# Side-chain changes in a minibinder against the putative nitroreductase LOKO_03631

The starting design is a 78-residue helical minibinder that lays its first two helices against a largely helical patch of LOKO_03631, a putative bacterial NADH dehydrogenase/NAD(P)H nitroreductase.

Target sequence: MRPPLDDTALDIAFREARTHYGFRNEPIDEALLRRLYDLLKWGPTSMNCQPSRYVFVTSVEAKSRLLPALSEANRDKAYQAATTVIVAIDTCFHEHLPTLFPSSPNARDRFAANPETSSETAWRNGTLQGGYLIIAARMLGLDVGPMSGFDNAMVDAEFFPDGRYKSNFLVNLGIGDPESLRPRGPRLAFDEVAYVV

Starting binder sequence: NEEEEFKKAYKQLKRRFRIVAKRADNGDPDLRRKAYKLMKLILEFMEAENSEDFETAIKKYKKIKKVLKKDFGIEVKD

Predicted complex (target, then binder):
Amino acid sequence: MRPPLDDTALDIAFREARTHYGFRNEPIDEALLRRLYDLLKWGPTSMNCQPSRYVFVTSVEAKSRLLPALSEANRDKAYQAATTVIVAIDTCFHEHLPTLFPSSPNARDRFAANPETSSETAWRNGTLQGGYLIIAARMLGLDVGPMSGFDNAMVDAEFFPDGRYKSNFLVNLGIGDPESLRPRGPRLAFDEVAYVV
Amino acid sequence: NEEEEFKKAYKQLKRRFRIVAKRADNGDPDLRRKAYKLMKLILEFMEAENSEDFETAIKKYKKIKKVLKKDFGIEVKD
């Protein structure tokens, strides 16, 4: 068995990690966003399908197009964050399968013919990739604030007018305001959620 | 009618805001803070119009024009 990472790494990624509800208005370099993707891309997906798509909403102009879709409570933090990431799924992710999963030459056509299966695959694996984004961001020293308090239809109409991509959730990235932290909520015990069989 | 005039005004404000946003992205942090305050006023104007609260919409429009001139040197006609 490979040696586990030490407690410092586990603390950063899990034990001490906190959702931030406010951000210092400080920019981050595009190079850091590229490093973020270079890490998260190694997250596993079914058939290597990689259905997530990302819009890093960083400029004031782009934020002005995003903020009307947000609930009032989410507008300040989204504007203040260095970037707000739209985590979306590609409803046509199957178009990449000949490149990403060549061992199954029929996979593209099977998904194209089965829209319900395609949708389930895209949302399941897209959400999984979003989880990798959150962890990878924390490992790179970024503070993270995921949000679901927004109107999906408004975001999709504004950023994905051709209908190919659909918004899943939003993630604020940046330098968090430590005063924005809330008390940590409880977690269910192992015996409440797991069975060893 | 009033609805059509307010929709026209909102489109004009959005066009002017693109100038503000470009300057805020290329300017100092003070312009970025001022741009956000202006953006909130524009959203309040839109929300007042959508609720048919035209008294509030008129008040917000006047304040937006004042802020555009004072903070960004931008004139808005009509």

On the binder's first helix, F17, A21 and D25 gather around target V60. On its second, R32, Y36, M39 and L43 cover a surface that includes target L67, P68, D76 and Y79, while E47 forms a salt bridge with target R75.

All structures and outcomes here are computed, not measured. Each mutant is compared with the parent sequence, the best design up to that point.

## M39L/E47D

For M39L/E47D, the prediction is improved binding, and this mutant becomes the parent sequence. Leucine keeps methionine's contacts with target S64 and Y79 but leaves L67, while the shorter aspartate still pairs with target R75 despite lying near the like-charged E72. Binder A24 also comes to rest on target V60, suggesting a closer overall fit.

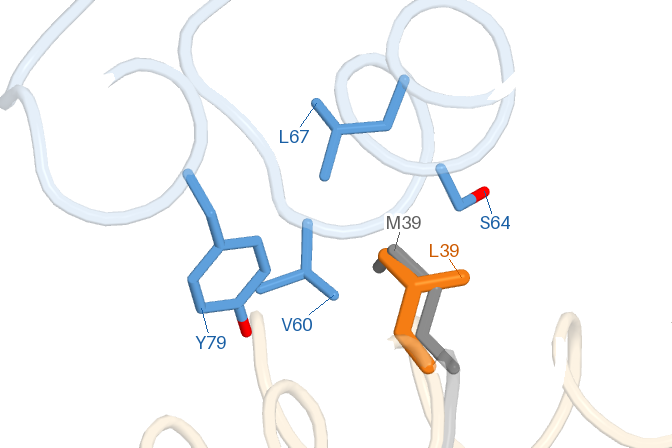
M39L beside target V60, S64, L67 and Y79, with the old side chain gray, the new one orange and target residues blue. Dashes in these pictures mark polar contacts in a single prediction; the description keeps to bonds found in a majority of the models.

## F17Y/A21S/Y36N/K40S

If the binder takes on F17Y/A21S/Y36N/K40S, its engagement will likely be severely impaired. Positions 17 and 21 keep their partners but bring hydroxyls toward the nonpolar target V60. N36 and S40 give up the hydrogen bond and salt bridge to target D76, a plausible further cost.

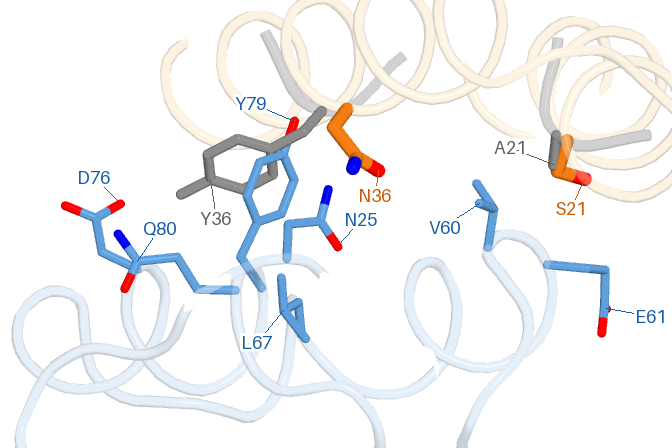
Y36N and A21S with target V60, E61, D76 and Y79.

## D25G/Y36D/L39V/L43I

The D25G/Y36D/L39V/L43I changes are predicted to hurt binding badly, leaving no reliable placement on the target. Glycine removes the side chain that bonds to the target backbone at V60 and E61, and the β-branched valine and isoleucine may fit helix 2 less well than leucine.

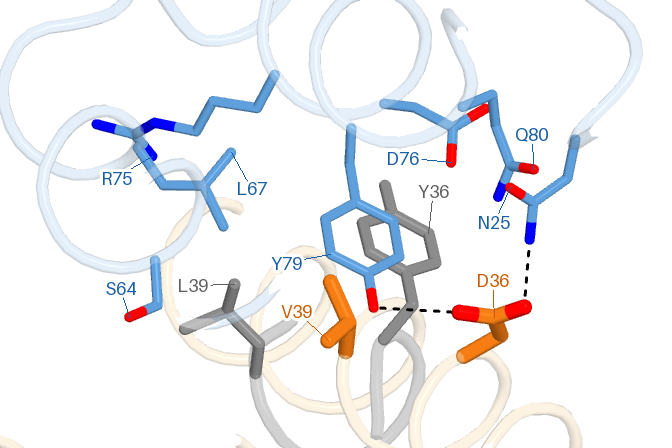
Y36D and L39V near target S64, L67, D76 and Y79.

## A21K/Y36F

Predicted binding under A21K/Y36F is greatly impaired. Lacking a hydroxyl, F36 loses the bond to target D76 and lies against V60, K63 and Y79. Lysine retains alanine's partners, target V60 and E61, but binder F17 loses its hold on V60 and S64, perhaps displaced by the added bulk.

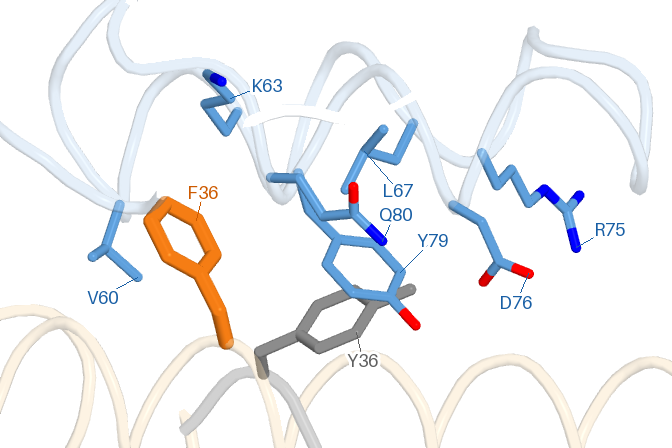
Y36F among target V60, K63, D76 and Y79.

## A35S/L39F/L43I/D47E

For A35S/L39F/L43I/D47E, the computed verdict is much weaker binding. S35 gains a hydrogen bond to target Y79, and E47 keeps the R75 salt bridge. However, F39 trades target Y79 for L67 and P68, which I43 no longer reaches, and binder M46 leaves P68. Disrupted nonpolar packing may outweigh the new bond.

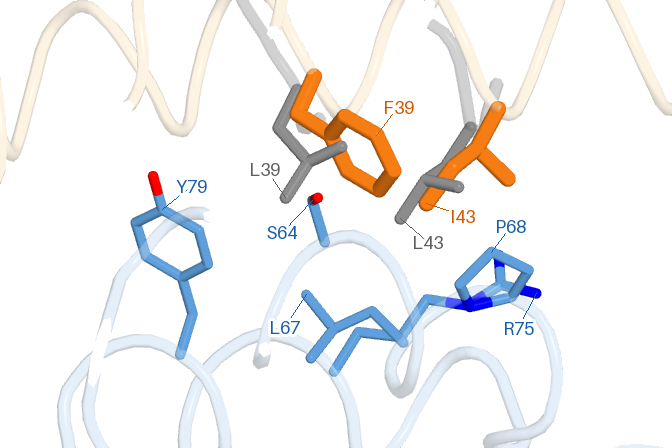
L39F and L43I facing target L67, P68, R75 and Y79.

## A21I/A24G

With A21I/A24G, engagement will likely be strongly impaired. Isoleucine still meets target V60 and E61, but glycine only grazes V60, and binder F17 loses that contact. Crowding at 21 and a glycine-loosened helix are both possible causes.

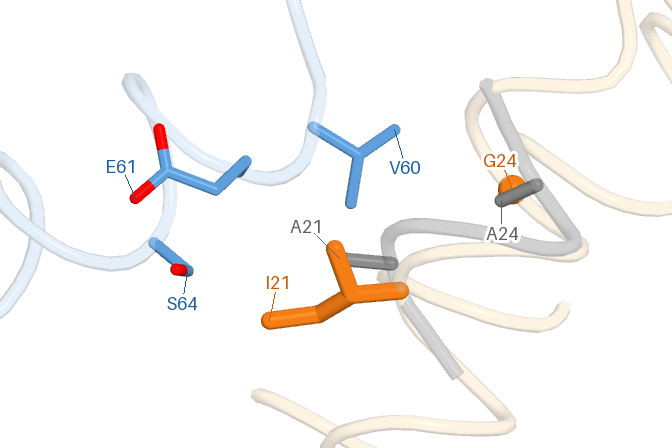
A21I and A24G beside target V60, E61 and S64.

## R32L/M46F

The R32L/M46F changes are expected to hurt binding considerably. Leucine cannot make arginine's hydrogen bonds to target N25 and the T58 backbone, and it loses V60, leaving only a backbone bond to Y79. F46 keeps target P68 and adds M154, apparently too little to compensate.

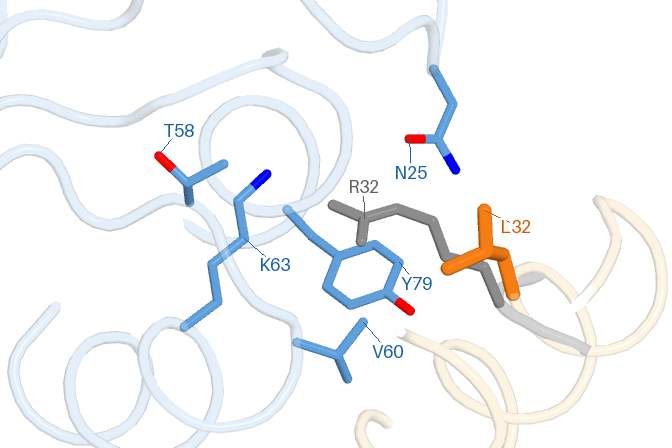
R32L with target N25, T58, V60, K63 and Y79.

## F17T/D25T/Y36F/L43P

Under F17T/D25T/Y36F/L43P, modelled binding is far poorer, and the binder's position becomes uncertain. The changes remove an aromatic ring and a carboxylate from around target V60, along with the hydroxyl serving D76. Proline probably also distorts helix 2.

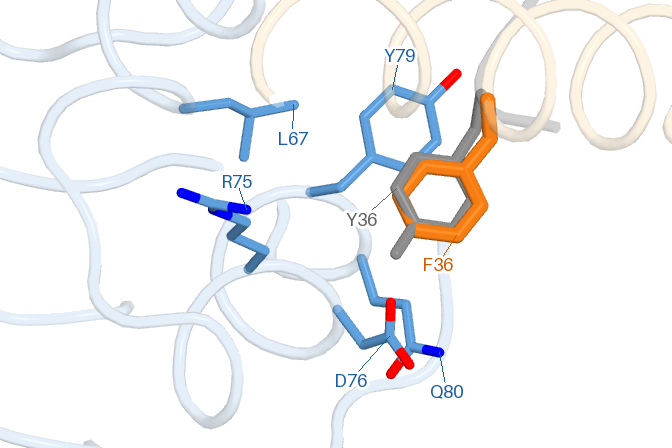
Y36F near target L67, D76 and Y79.

## A21V/L39A

For A21V/L39A, the prediction is sharply weakened binding. Alanine at 39 loses target Y79 and scarcely reaches S64. Valine keeps target V60 and E61, but binder F17 again leaves V60, as with lysine and isoleucine at 21, suggesting little spare room there.

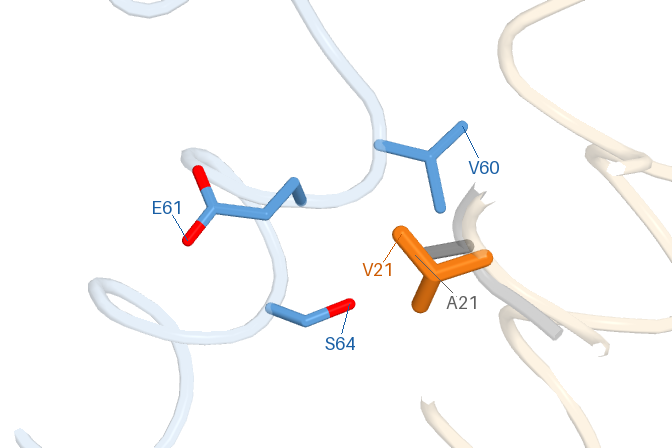
A21V beside target V60, E61 and S64.

## D25N/K40R

If the binder takes on D25N/K40R, its engagement will likely be impaired. Arginine preserves the salt bridge to target D76. Asparagine keeps the hydrogen bond to the target backbone at V60 but loses the one at E61, possibly because a carboxylate accepts backbone hydrogen bonds better than an amide does.

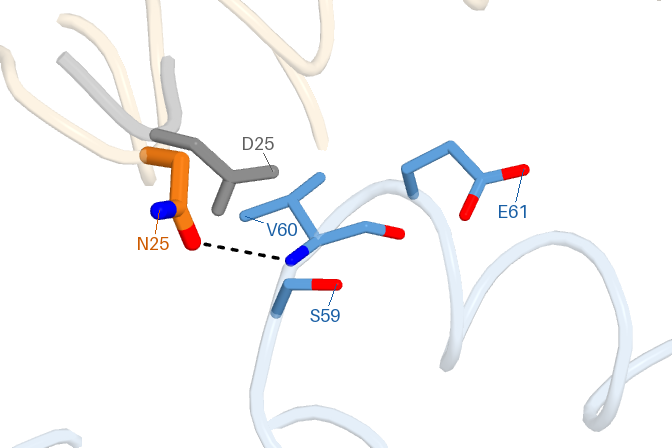
D25N against target S59, V60 and E61.

## K14M/R18E/P29K/D30E

The K14M/R18E/P29K/D30E changes are predicted to help binding, and this mutant becomes the parent sequence. None of the replaced residues has a steady target contact. Now M14 rests on target S64 and K29 forms a salt bridge with target E26, while E18 and E30 make no lasting contact. The wider interface may explain the gain, though no single change can be credited.

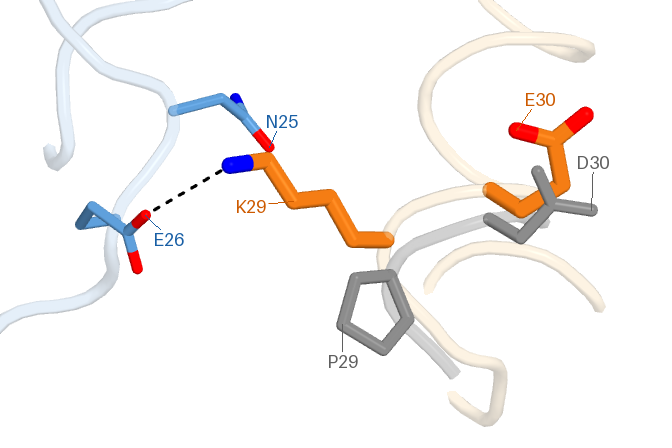
P29K and D30E near target N25 and E26.

## E52D/I58K

Predicted binding under E52D/I58K is essentially preserved, and the parent sequence stays. These binder positions, in a loop and in helix 3, make no steady contact with the target before or after.

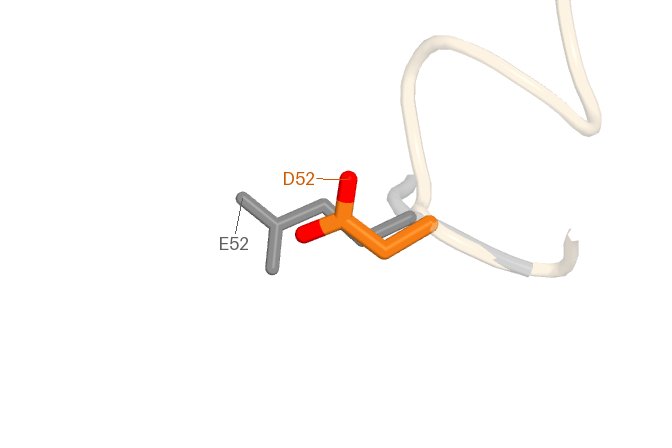
E52D, with no target residue close enough to be drawn.

## N1S/N26A/K29Q/Y36L

For N1S/N26A/K29Q/Y36L, computed binding is about unchanged, so the parent sequence is retained. Binder positions 1 and 26 remain out of contact, and Q29 loses the salt bridge to target E26. L36 exchanges target D76 and Y79 for V60, while binder K40 settles against Y79. This repacking may offset the lost polar contacts.

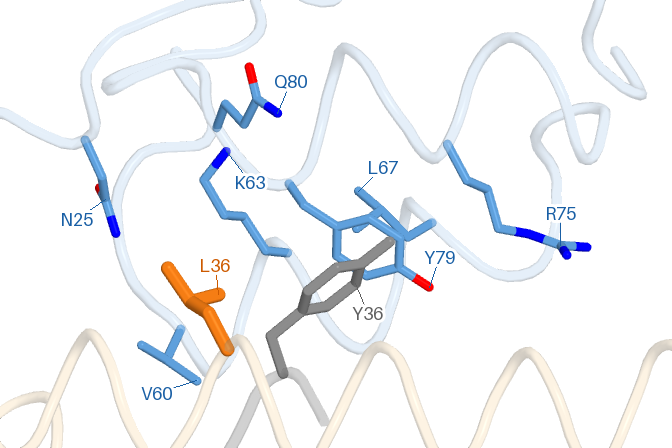
Y36L among target V60, K63, L67 and Y79.

## Y36D/L43D

With Y36D/L43D, engagement will likely be drastically impaired, and no dependable binding arrangement emerges. In the parent sequence, these residues cover target Y79, L67 and P68. Two short, charged side chains would probably suit that nonpolar surface poorly.

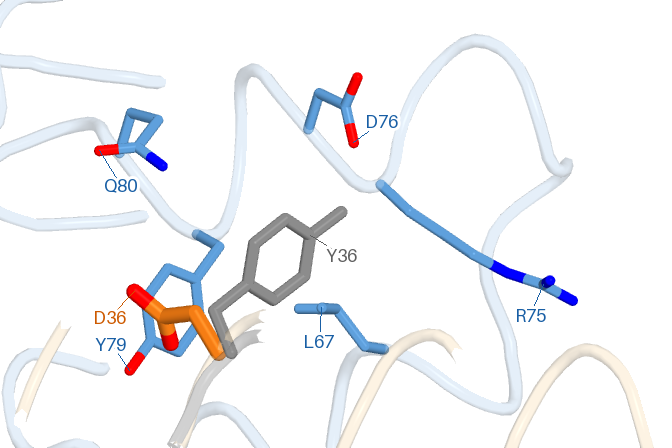
Y36D, laid onto the parent's pose, near target L67, D76 and Y79.

## Y36L/V67A

The Y36L/V67A changes are predicted to be roughly neutral for binding and are not kept. Binder position 67 lies outside the interface. L36 again moves to target V60 as binder K40 meets Y79, supporting the inference that tyrosine's bonds to target D76 are replaceable.

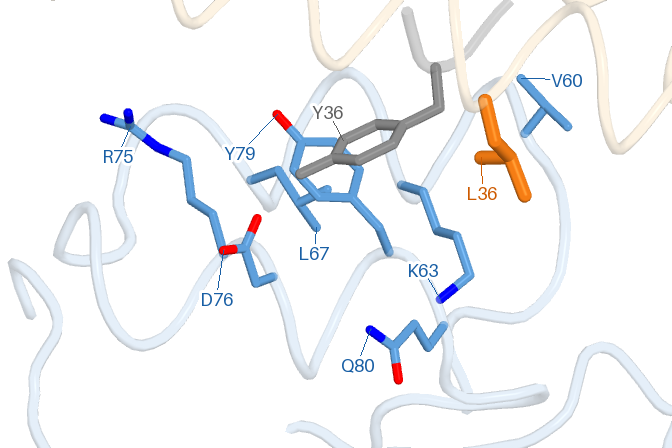
Y36L with target V60, K63, D76 and Y79.

## A21L/D25E/Y36S/D47L

Under A21L/D25E/Y36S/D47L, predicted binding is far weaker, with no credible docked structure. The changes enlarge two residues facing target V60, remove the ring that covers Y79 and take away the charge paired with R75. Any of these could contribute.

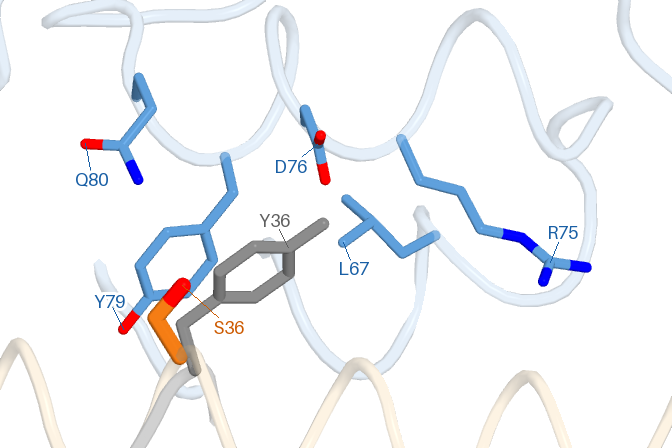
Y36S, laid onto the parent's pose, near target R75, D76 and Y79.

## K29T/Y36D

For K29T/Y36D, the prediction is weakened binding. T29 loses the salt bridge to target E26. D36 abandons target D76 and Y79 for a hydrogen bond to N25 and a salt bridge with K63, and binder L39 also leaves Y79. Since losing the E26 bridge is tolerated alongside L36, reduced nonpolar packing seems the likelier cause.

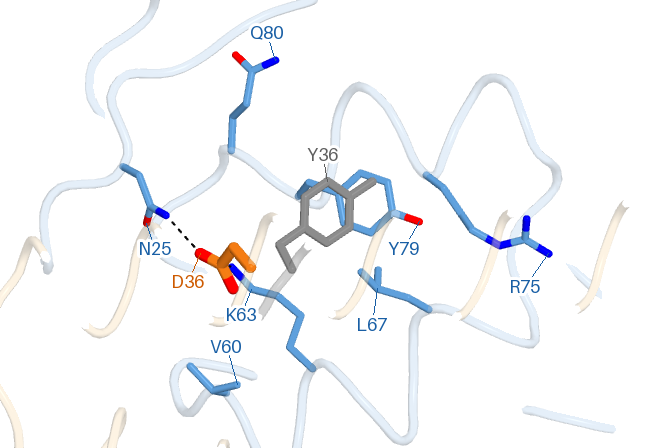
Y36D among target N25, V60, K63 and Y79.

## The final design

The best design combines M39L/E47D with K14M/R18E/P29K/D30E. It is predicted to bind far better than the starting design, and its interface is modelled with confidence.

Final binder sequence: NEEEEFKKAYKQLMRRFEIVAKRADNGDKELRRKAYKLLKLILEFMDAENSEDFETAIKKYKKIKKVLKKDFGIEVKD

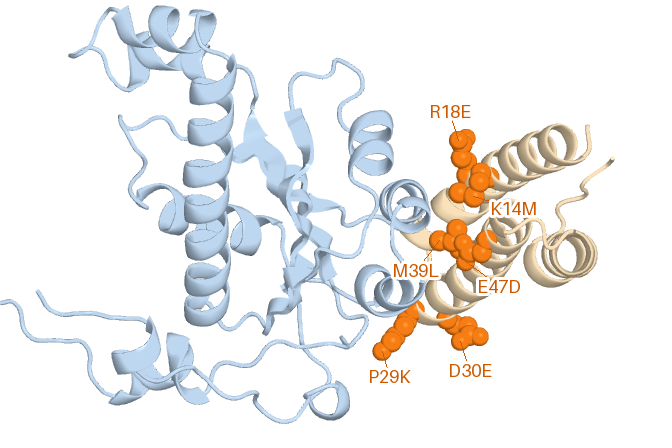
The final complex, with the target pale blue, the binder pale orange and side chains that differ from the start as orange spheres.

## What the target wants from a binder

The predictions favor close packing around target V60, with binder F17, small alanines at 21 and 24, and an aspartate at 25 bonding to the target backbone. On helix 2, they favor leucines at 39 and 43 to cover target S64, L67, P68 and Y79, with M46 alongside. Position 36 accepts tyrosine or leucine, although bulk alone is no guarantee, since both phenylalanine mutants fare poorly.

Around this core, the favored design sets binder R32 against target N25, K40 against D76 and D47 against R75. M14 and K29 extend the edges, though the K29 salt bridge appears dispensable.

The predictions argue against larger residues at 21, replacement of D25 or R32, short polar residues at 36, altered size or branching at 39 and 43, and charge or proline at 43. Because every mutant carries several changes, these preferences remain inferences from combinations.